User: The target is a DUF2695 domain-containing protein from Intrasporangiaceae.

Target sequence: MSNVVHILTRRPLDERLGTSVRPGECLVCFLRRMVGAQACLGSFTWAEHYRLSRAPRAVALERRLRAEGATCDCEVPGRVWRLNGSLLVRDPASGALVEPDEPPRCSASRPTSTKPCDNWGLVRDLAL

Starting minibinder: HFGSGLRFESADEFAEFLEDLFREFRNGRVSRSLFVTVFESLFDYARRNGLLDEFFRVVRRFA

Predicted complex (target, then binder):
């Protein structure tokens, strides 16, 4: 009789770890989710994981993020890209525009892309 | 608290997961940074759960 080894299905490593990139999930939404769920690890660990998962040929990703002024995953949302103003809400206590308590749903990115979904705008462009 | 939700039902399941980590790293699907983070979490799990003999047995196979 054939043994269990031939019929066993192991769950992928990233599924077991909770580090899977969701279908269609853009880089920036992924980074925000990972930092929120798994904390920032002080480097570009999550950005590199995204690249290996979705866009392995985009080898310059980390270099480009550093050029935009980020030093780690947690700085990418906020320092490189910010939510478009139409997605912000007023904080009733301060009157300031802030991100909503429940993050907007990712609007998807192309397969193999490291570009953000339509929810995000490049901070450099907003400052101009 | 990376890895705080990891649970294994048996020593064999733990060993298979650690083996998968090494294979994924060799195959370029896990970066060095993520590998080190997961490896450290599994060491801590093994220490807390009496699986250090299993942990080092697998490590020796891939060293």
């Amino acid at each position: 009789m054939s043994n269990v080894v031939h019929i066993l299905t192991r769950r992928p490593l990233d599924e077991r770890l909770g580090t899977s990139v969701r279908p269609g999930e853009c880089l920036v939404c992924f980074l925000r989710r990972m930092v929120g769920a798994q904390a920032c690890l002080g480097s570009f660990t999550w950005a590199e994981h995204y690249r290996l998962s979705r866009a392995p040929r985009a080898v310059a990703l980390e270099r480009r993020l550093r050029a935009e002024g980020a030093t780690c995953d947690c700085e990418v949302p906020g320092r490189v890209w910010r939510l478009n103003g139409s997605l912000l809400v007023r904080d009733p206590a301060s009157g300031a525009l802030v991100e909503p308590d429940e993050p907007p749903r990712c609007s998807a990115s192309r397969p193999t892309s490291t570009k953000p979904c339509d929810n995000w705008g490049l901070v450099r462009d907003l400052a101009l | 608290h990376f890895g705080s939700g990891l649970r294994f039902e048996s020593a064999d399941e733990f060993a298979e997961f650690l083996e998968d980590l090494f294979r994924e790293f060799r195959n370029g699907r896990v970066s060095r940074s993520l590998f080190v983070t997961v490896f450290e979490s599994l060491f801590d799990y093994a220490r807390r759960n009496g699986l250090l003999d299993e942990f080092f047995r697998v490590v020796r196979r891939f060293a």

Reply: All structures and binding effects here are model predictions, so experiments might show something different.

User: Is this binder improved by F2D?

Reply: It appears not; predicted binding worsens sharply. The binder's loop residue Phe2 rests against target Leu17, Thr19, Gln38 and Trp46, and with aspartate the model cannot place the binder reliably. A small, charged group probably cannot replace a ring on this largely nonpolar patch.

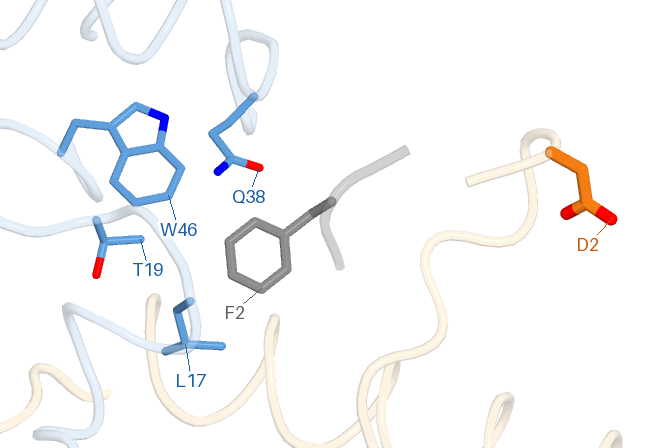
F2D overlaid on the earlier pose near target Leu17, Thr19, Gln38 and Trp46, with the old side chain gray, the new one orange and target residues blue. Here and below, any dashes link polar atoms that lie close in one sampled model; the text counts only contacts that most of the models share.

User: True or false: E13A+G28N would outperform the reference, our best design so far.

Reply: False, it is predicted to underperform. In the binder's first helix, Ala13 loses the salt bridge Glu13 makes with target Arg16, although binder Asp20 picks one up. Loop position 28 only grazes target Leu52 either way. The lost bridge may matter, but neither mutation is tested alone.

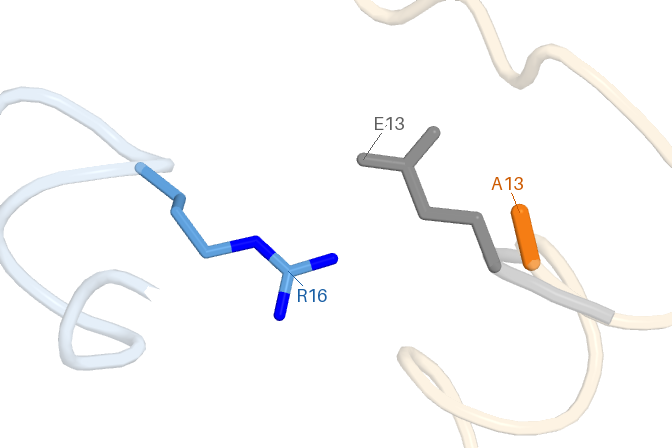
E13A beside target Arg16.

User: Tell me whether R23Y affects binding.

Reply: It doesn't appear to, in the predictions. Tyrosine removes a first-helix positive charge close to target Arg10 but finds no lasting contact itself. Binder Glu16 gains contact with that arginine, while Phe2 loses target Thr19. Arg23 stays.

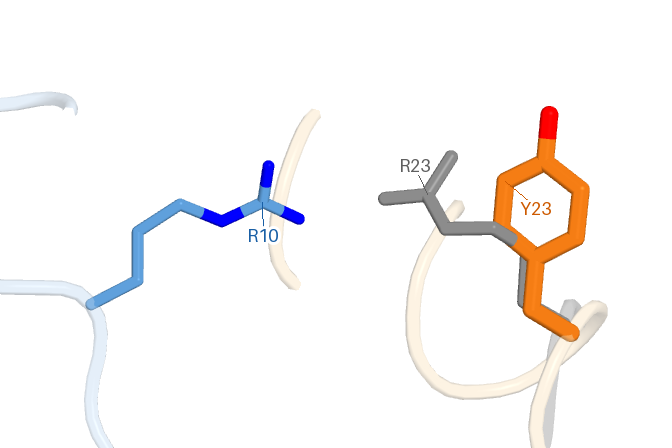
R23Y near target Arg10.

User: If V30L were made, would you call the result a stronger or weaker binder?

Reply: Neither; predicted binding is comparable. The binder's loop residue Val30 only brushes target Leu13 and Leu52. The longer leucine settles against Leu13, but that extra contact brings no evident benefit, so valine remains.

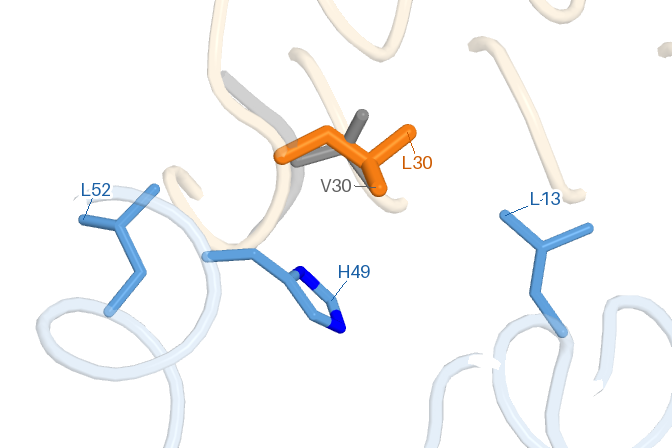
V30L with target Leu13, His49 and Leu52.

User: Does T37R improve the binder?

Reply: It appears so in the model, and this becomes the reference. Thr37, in the binder's second helix, lies against target Leu41. Arginine keeps that contact and adds a hydrogen bond to the leucine's backbone, a plausible source of the gain. Binder Phe2 also trades target Leu17 and Thr19 for Leu41.

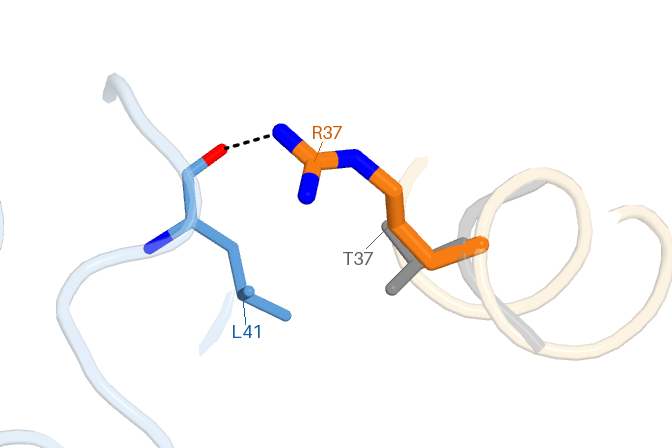
T37R beside target Leu41.

User: True or false: G5H+F17L would bind better than the reference.

Reply: True, it is predicted to, and both mutations carry forward. The binder's loop gains a hydrogen bond from His5 to the backbone of target Leu17, where glycine had no stable contact. In the first helix, leucine covers target Leu13, Arg16 and Leu17 as phenylalanine did. Target Arg16 exchanges binder Arg7, Phe8 and Glu13 for a salt bridge with Asp20. Neither mutation can claim the credit alone.

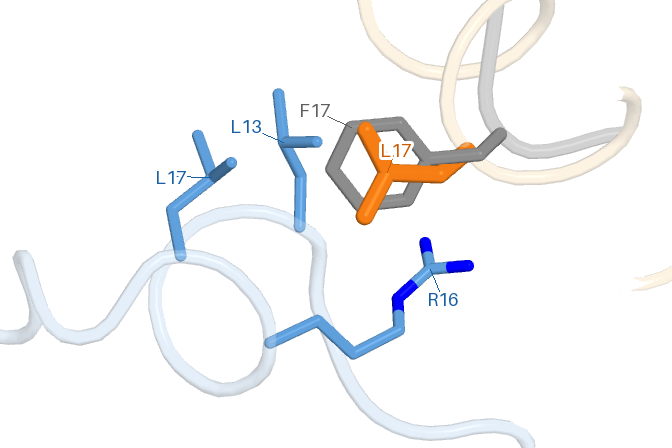
F17L against target Leu13, Arg16 and Leu17.

User: Tell me whether R29K changes binding.

Reply: It doesn't appear to; the predictions are similar. Both side chains are positive, and from this binder loop both merely skim target His49 and Leu52. Arg29 is retained.

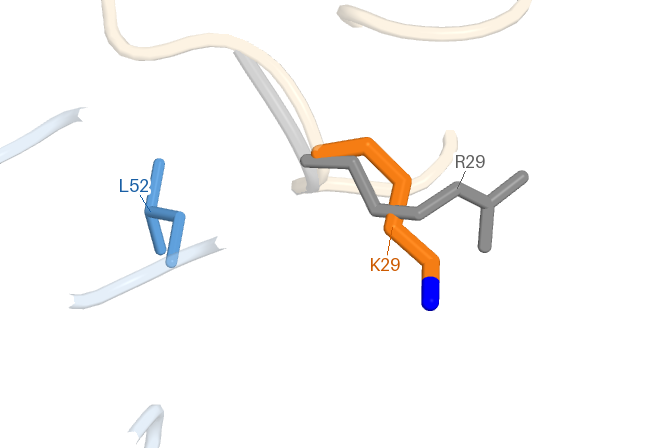
R29K near target Leu52.

User: Would G3Q+L34F make a stronger or weaker binder?

Reply: Much weaker, by prediction. Leu34, in the binder's second helix, nestles against target Thr45, Trp46 and His49; phenylalanine swaps Thr45 for Leu17. Loop residue Gln3 loses glycine's faint contact with target Gln38, and binder His5 and Leu6 lose their contacts with target Leu17. The bulkier ring may displace that loop, though Gln3 could also be responsible.

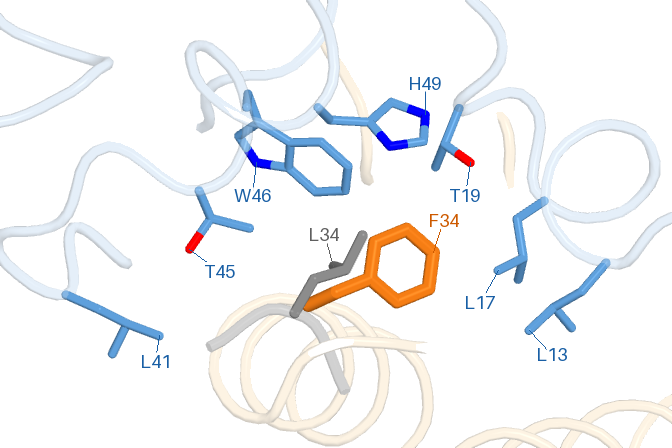
L34F among target Leu13, Leu17, Thr19, Leu41, Thr45, Trp46 and His49.

User: Is the binder improved by G3D+L34V?

Reply: It appears not; predicted binding falls steeply, and no dependable arrangement emerges. Valine may be too short to fill leucine's place against target Trp46 and His49, while aspartate adds charge and restricts the binder's loop near target Gln38. Their effects cannot be separated.

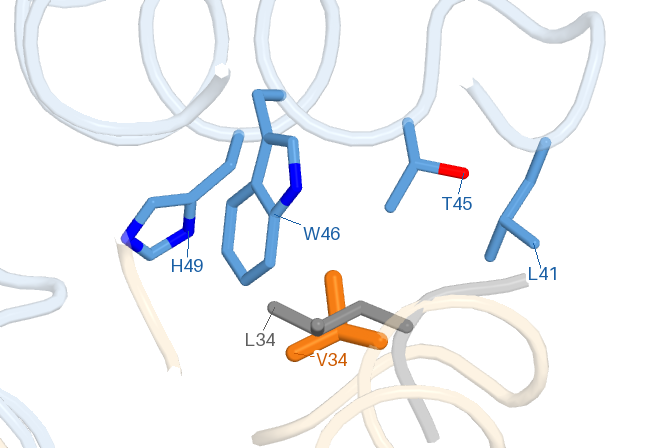
L34V with target Leu41, Thr45, Trp46 and His49.

User: True or false: E24L+G28V+R29F would beat the reference.

Reply: False, it is expected to fall far short, with its placement uncertain. In the reference, binder Glu24 leans on target Leu13, while Gly28 and Arg29 lie at the fringe near target Leu52. Three hydrophobic replacements might disturb the end of the helix and its loop, but the contacts identify no culprit.

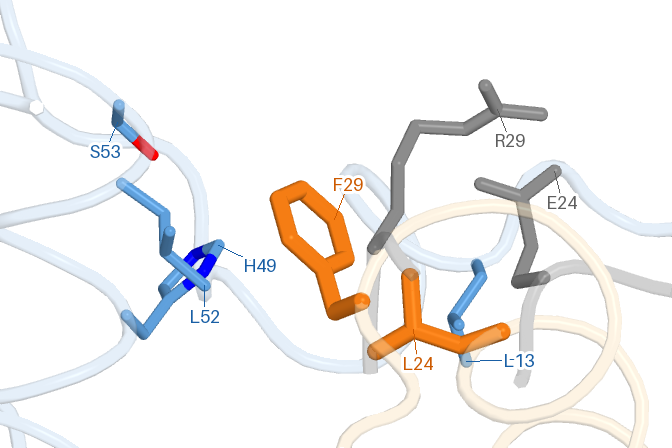
R29F and E24L near target Leu13, His49, Leu52 and Ser53.

User: Tell me whether G28D+L34E affects binding.

Reply: It seems to: predicted binding weakens greatly, and the model settles on no clear complex. Glutamate would bury a charge where binder Leu34 meets target Thr45, Trp46 and His49, which is probably costly. Losing the flexible Gly28 could contribute too.

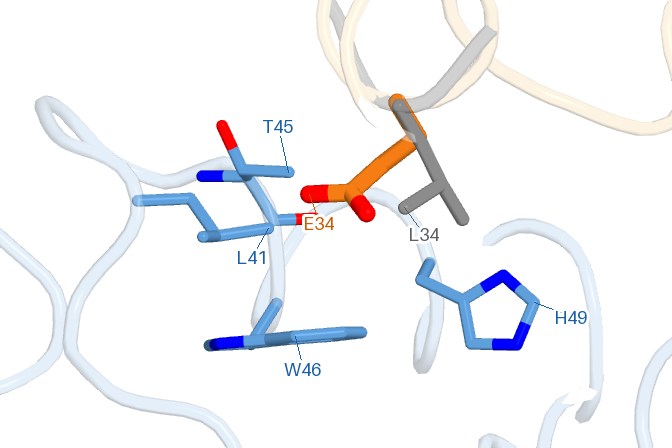
L34E overlaid on the earlier pose beside target Leu41, Thr45, Trp46 and His49.

User: With D20N, would you call the binder stronger or weaker?

Reply: Far weaker, as modelled, with no trustworthy placement. Asp20, in the binder's first helix, forms salt bridges with target Arg10 and Arg16. Asparagine is nearly the same size but neutral, so the negative charge is very likely what counts.

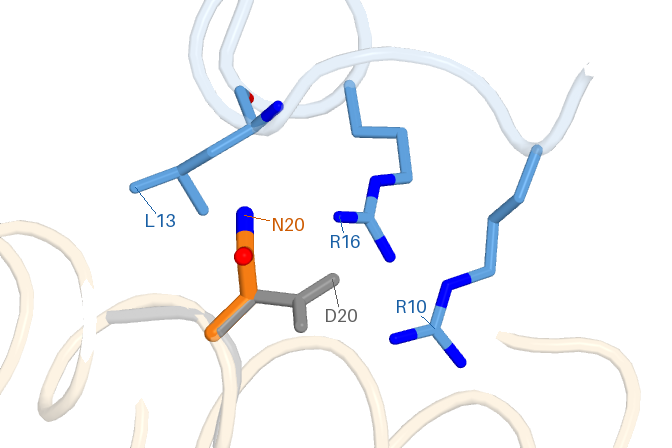
D20N overlaid on the earlier pose near target Arg10, Leu13 and Arg16.

User: Does E16A+L17F+E24D improve the binder?

Reply: It appears not; predicted binding worsens. All three sit in the binder's first helix. Ala16 gives up glutamate's salt bridge to target Arg10, whereas Phe17 keeps leucine's partners and Asp24 still meets target Leu13. The missing bridge is a plausible cause, though it is not isolated.

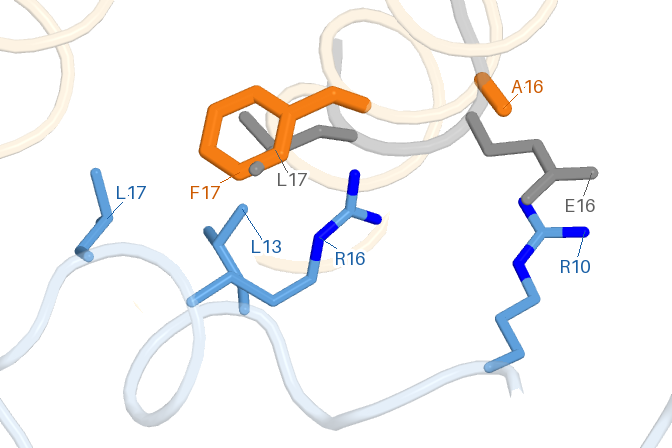
L17F and E16A with target Arg10, Leu13, Arg16 and Leu17.

User: True or false: G3L+S33R+S41Y would outperform the reference.

Reply: True, it is predicted to, and it becomes the new reference. In the binder's second helix, Ser33 offers just a hydrogen bond to target Thr45. Arginine lies along Thr45, hydrogen-bonds to target Ser43 and the Phe44 backbone, and forms salt bridges with Glu48 and Glu62. Binder Leu3 takes over from Leu6 against target Leu17, while position 41 stays out of steady contact. The arginine's network looks important, but the gain belongs to the trio.

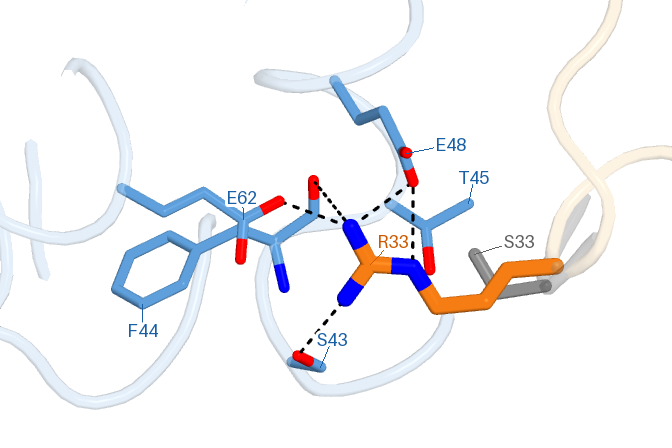
S33R with target Ser43, Phe44, Thr45, Glu48 and Glu62.

User: Tell me whether S31E alters binding.

Reply: It seems to: predicted binding drops markedly. The binder's loop residue Ser31 sits against target Glu48. Glutamate also reaches target Leu52, but puts like charges together. Binder Arg33 loses its links to Glu48 and Ser43, and Leu34 loses Thr45, suggesting that repulsion unsettles the neighboring contacts.

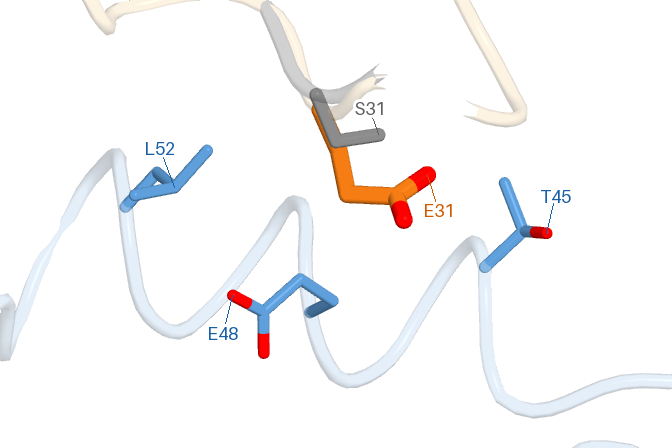
S31E near target Thr45, Glu48 and Leu52.

User: Would L6I+E9D+R33L give a stronger or weaker binder?

Reply: A much weaker one, the model predicts. Binder Leu33 still touches target Thr45 but cannot make arginine's hydrogen bonds or salt bridges. In the binder's loop, Ile6 sits closer against target Leu17, and position 9 remains out of contact. Losing the polar network is the likeliest explanation, although three residues change together.

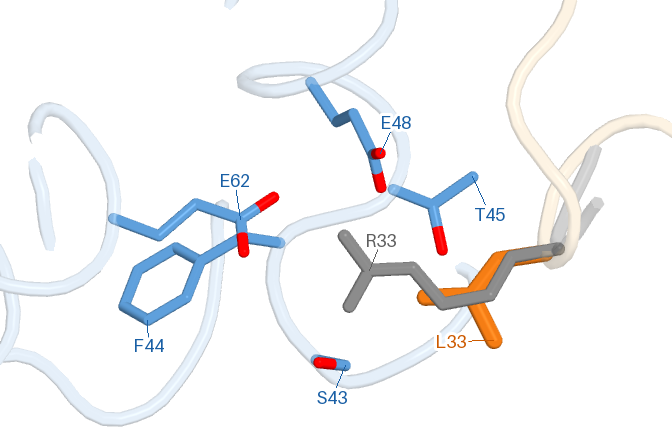
R33L with target Ser43, Phe44, Thr45, Glu48 and Glu62.

User: Is the binder improved by H5Y+L17Y?

Reply: It appears not; predicted binding is far worse, with no convincing docked arrangement. In the reference, binder His5 now hydrogen-bonds to the backbone of target Arg16 and rests on Leu17. Tyrosine may not preserve that geometry. At binder position 17, where phenylalanine fit earlier, the extra hydroxyl may sit poorly among the target's leucines. Either could be responsible.

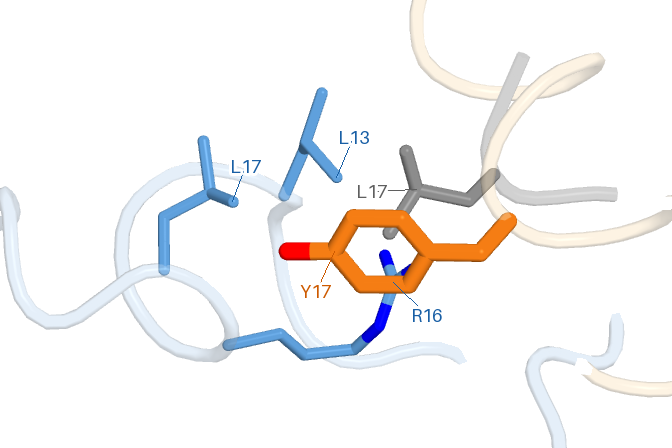
L17Y against target Leu13, Arg16 and Leu17.

User: True or false: E9Q would bind better than the reference.

Reply: False, the two are predicted to roughly tie. Neither side chain at this binder loop position holds on to the target, so its charge seems unimportant. Glu9 stays.

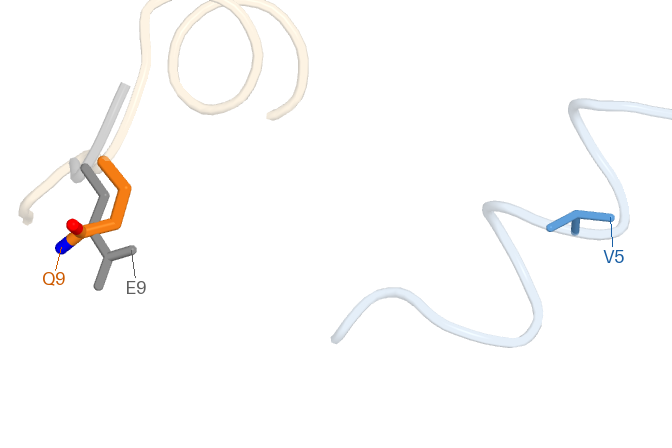
E9Q with target Val5.

User: Tell me whether L17D+R37K affects binding.

Reply: It seems to: predicted binding weakens. Binder Asp17 gains salt bridges to target Arg10 and Arg16 but gives up the hydrophobic contacts with Leu13 and Leu17, which binder Asp20 and Leu6 now touch instead. Lys37 stays against target Leu41 without the backbone hydrogen bond. The new bridges apparently do not repay the combined losses.

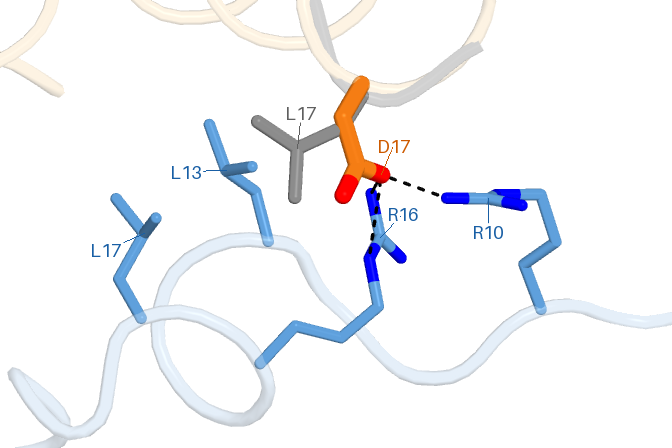
L17D with target Arg10, Leu13, Arg16 and Leu17.

User: Which design is best overall?

Reply: The one carrying G3L+G5H+F17L+S33R+T37R+S41Y. It is predicted to bind far better than the start, with a confidently modelled interface.

Final sequence: HFLSHLRFESADEFAELLEDLFREFRNGRVSRRLFVRVFEYLFDYARRNGLLDEFFRVVRRFA

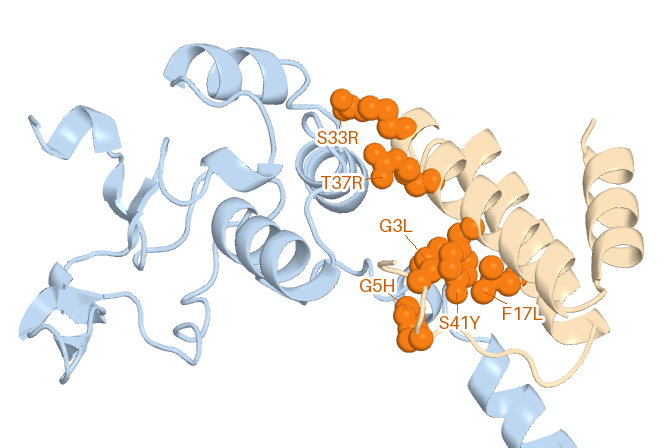
The final complex, with the target pale blue, the binder pale orange and side chains that differ from the start as orange spheres.

User: What does this target want from a binder?

Reply: The predictions favor a hydrophobic center flanked by matched charges. Binder Phe2 supplies a ring against target Gln38, Leu41 and Trp46, and Leu34 fits against Thr45, Trp46 and His49. Binder Leu3, Leu17, Leu21 and Val38 together cover target Leu13 and Leu17.

On one flank, acidic binder residues Glu16 and Asp20 suit target Arg10 and Arg16. On the other, binder Arg33 suits target Glu48 and Glu62, with a small, neutral Ser31 nearby. Binder His5 and Arg37 add hydrogen bonds to the target's backbone.

The predictions argue most directly against aspartate at binder position 2, neutralizing Asp20, or placing an acid beside target Glu48. Replacing Leu34, Arg33 or Gly28, or putting polar residues at position 17, also looks unfavorable, though only in combination with other mutations. The substitutions tried individually at positions 9, 23, 29 and 30 make little predicted difference.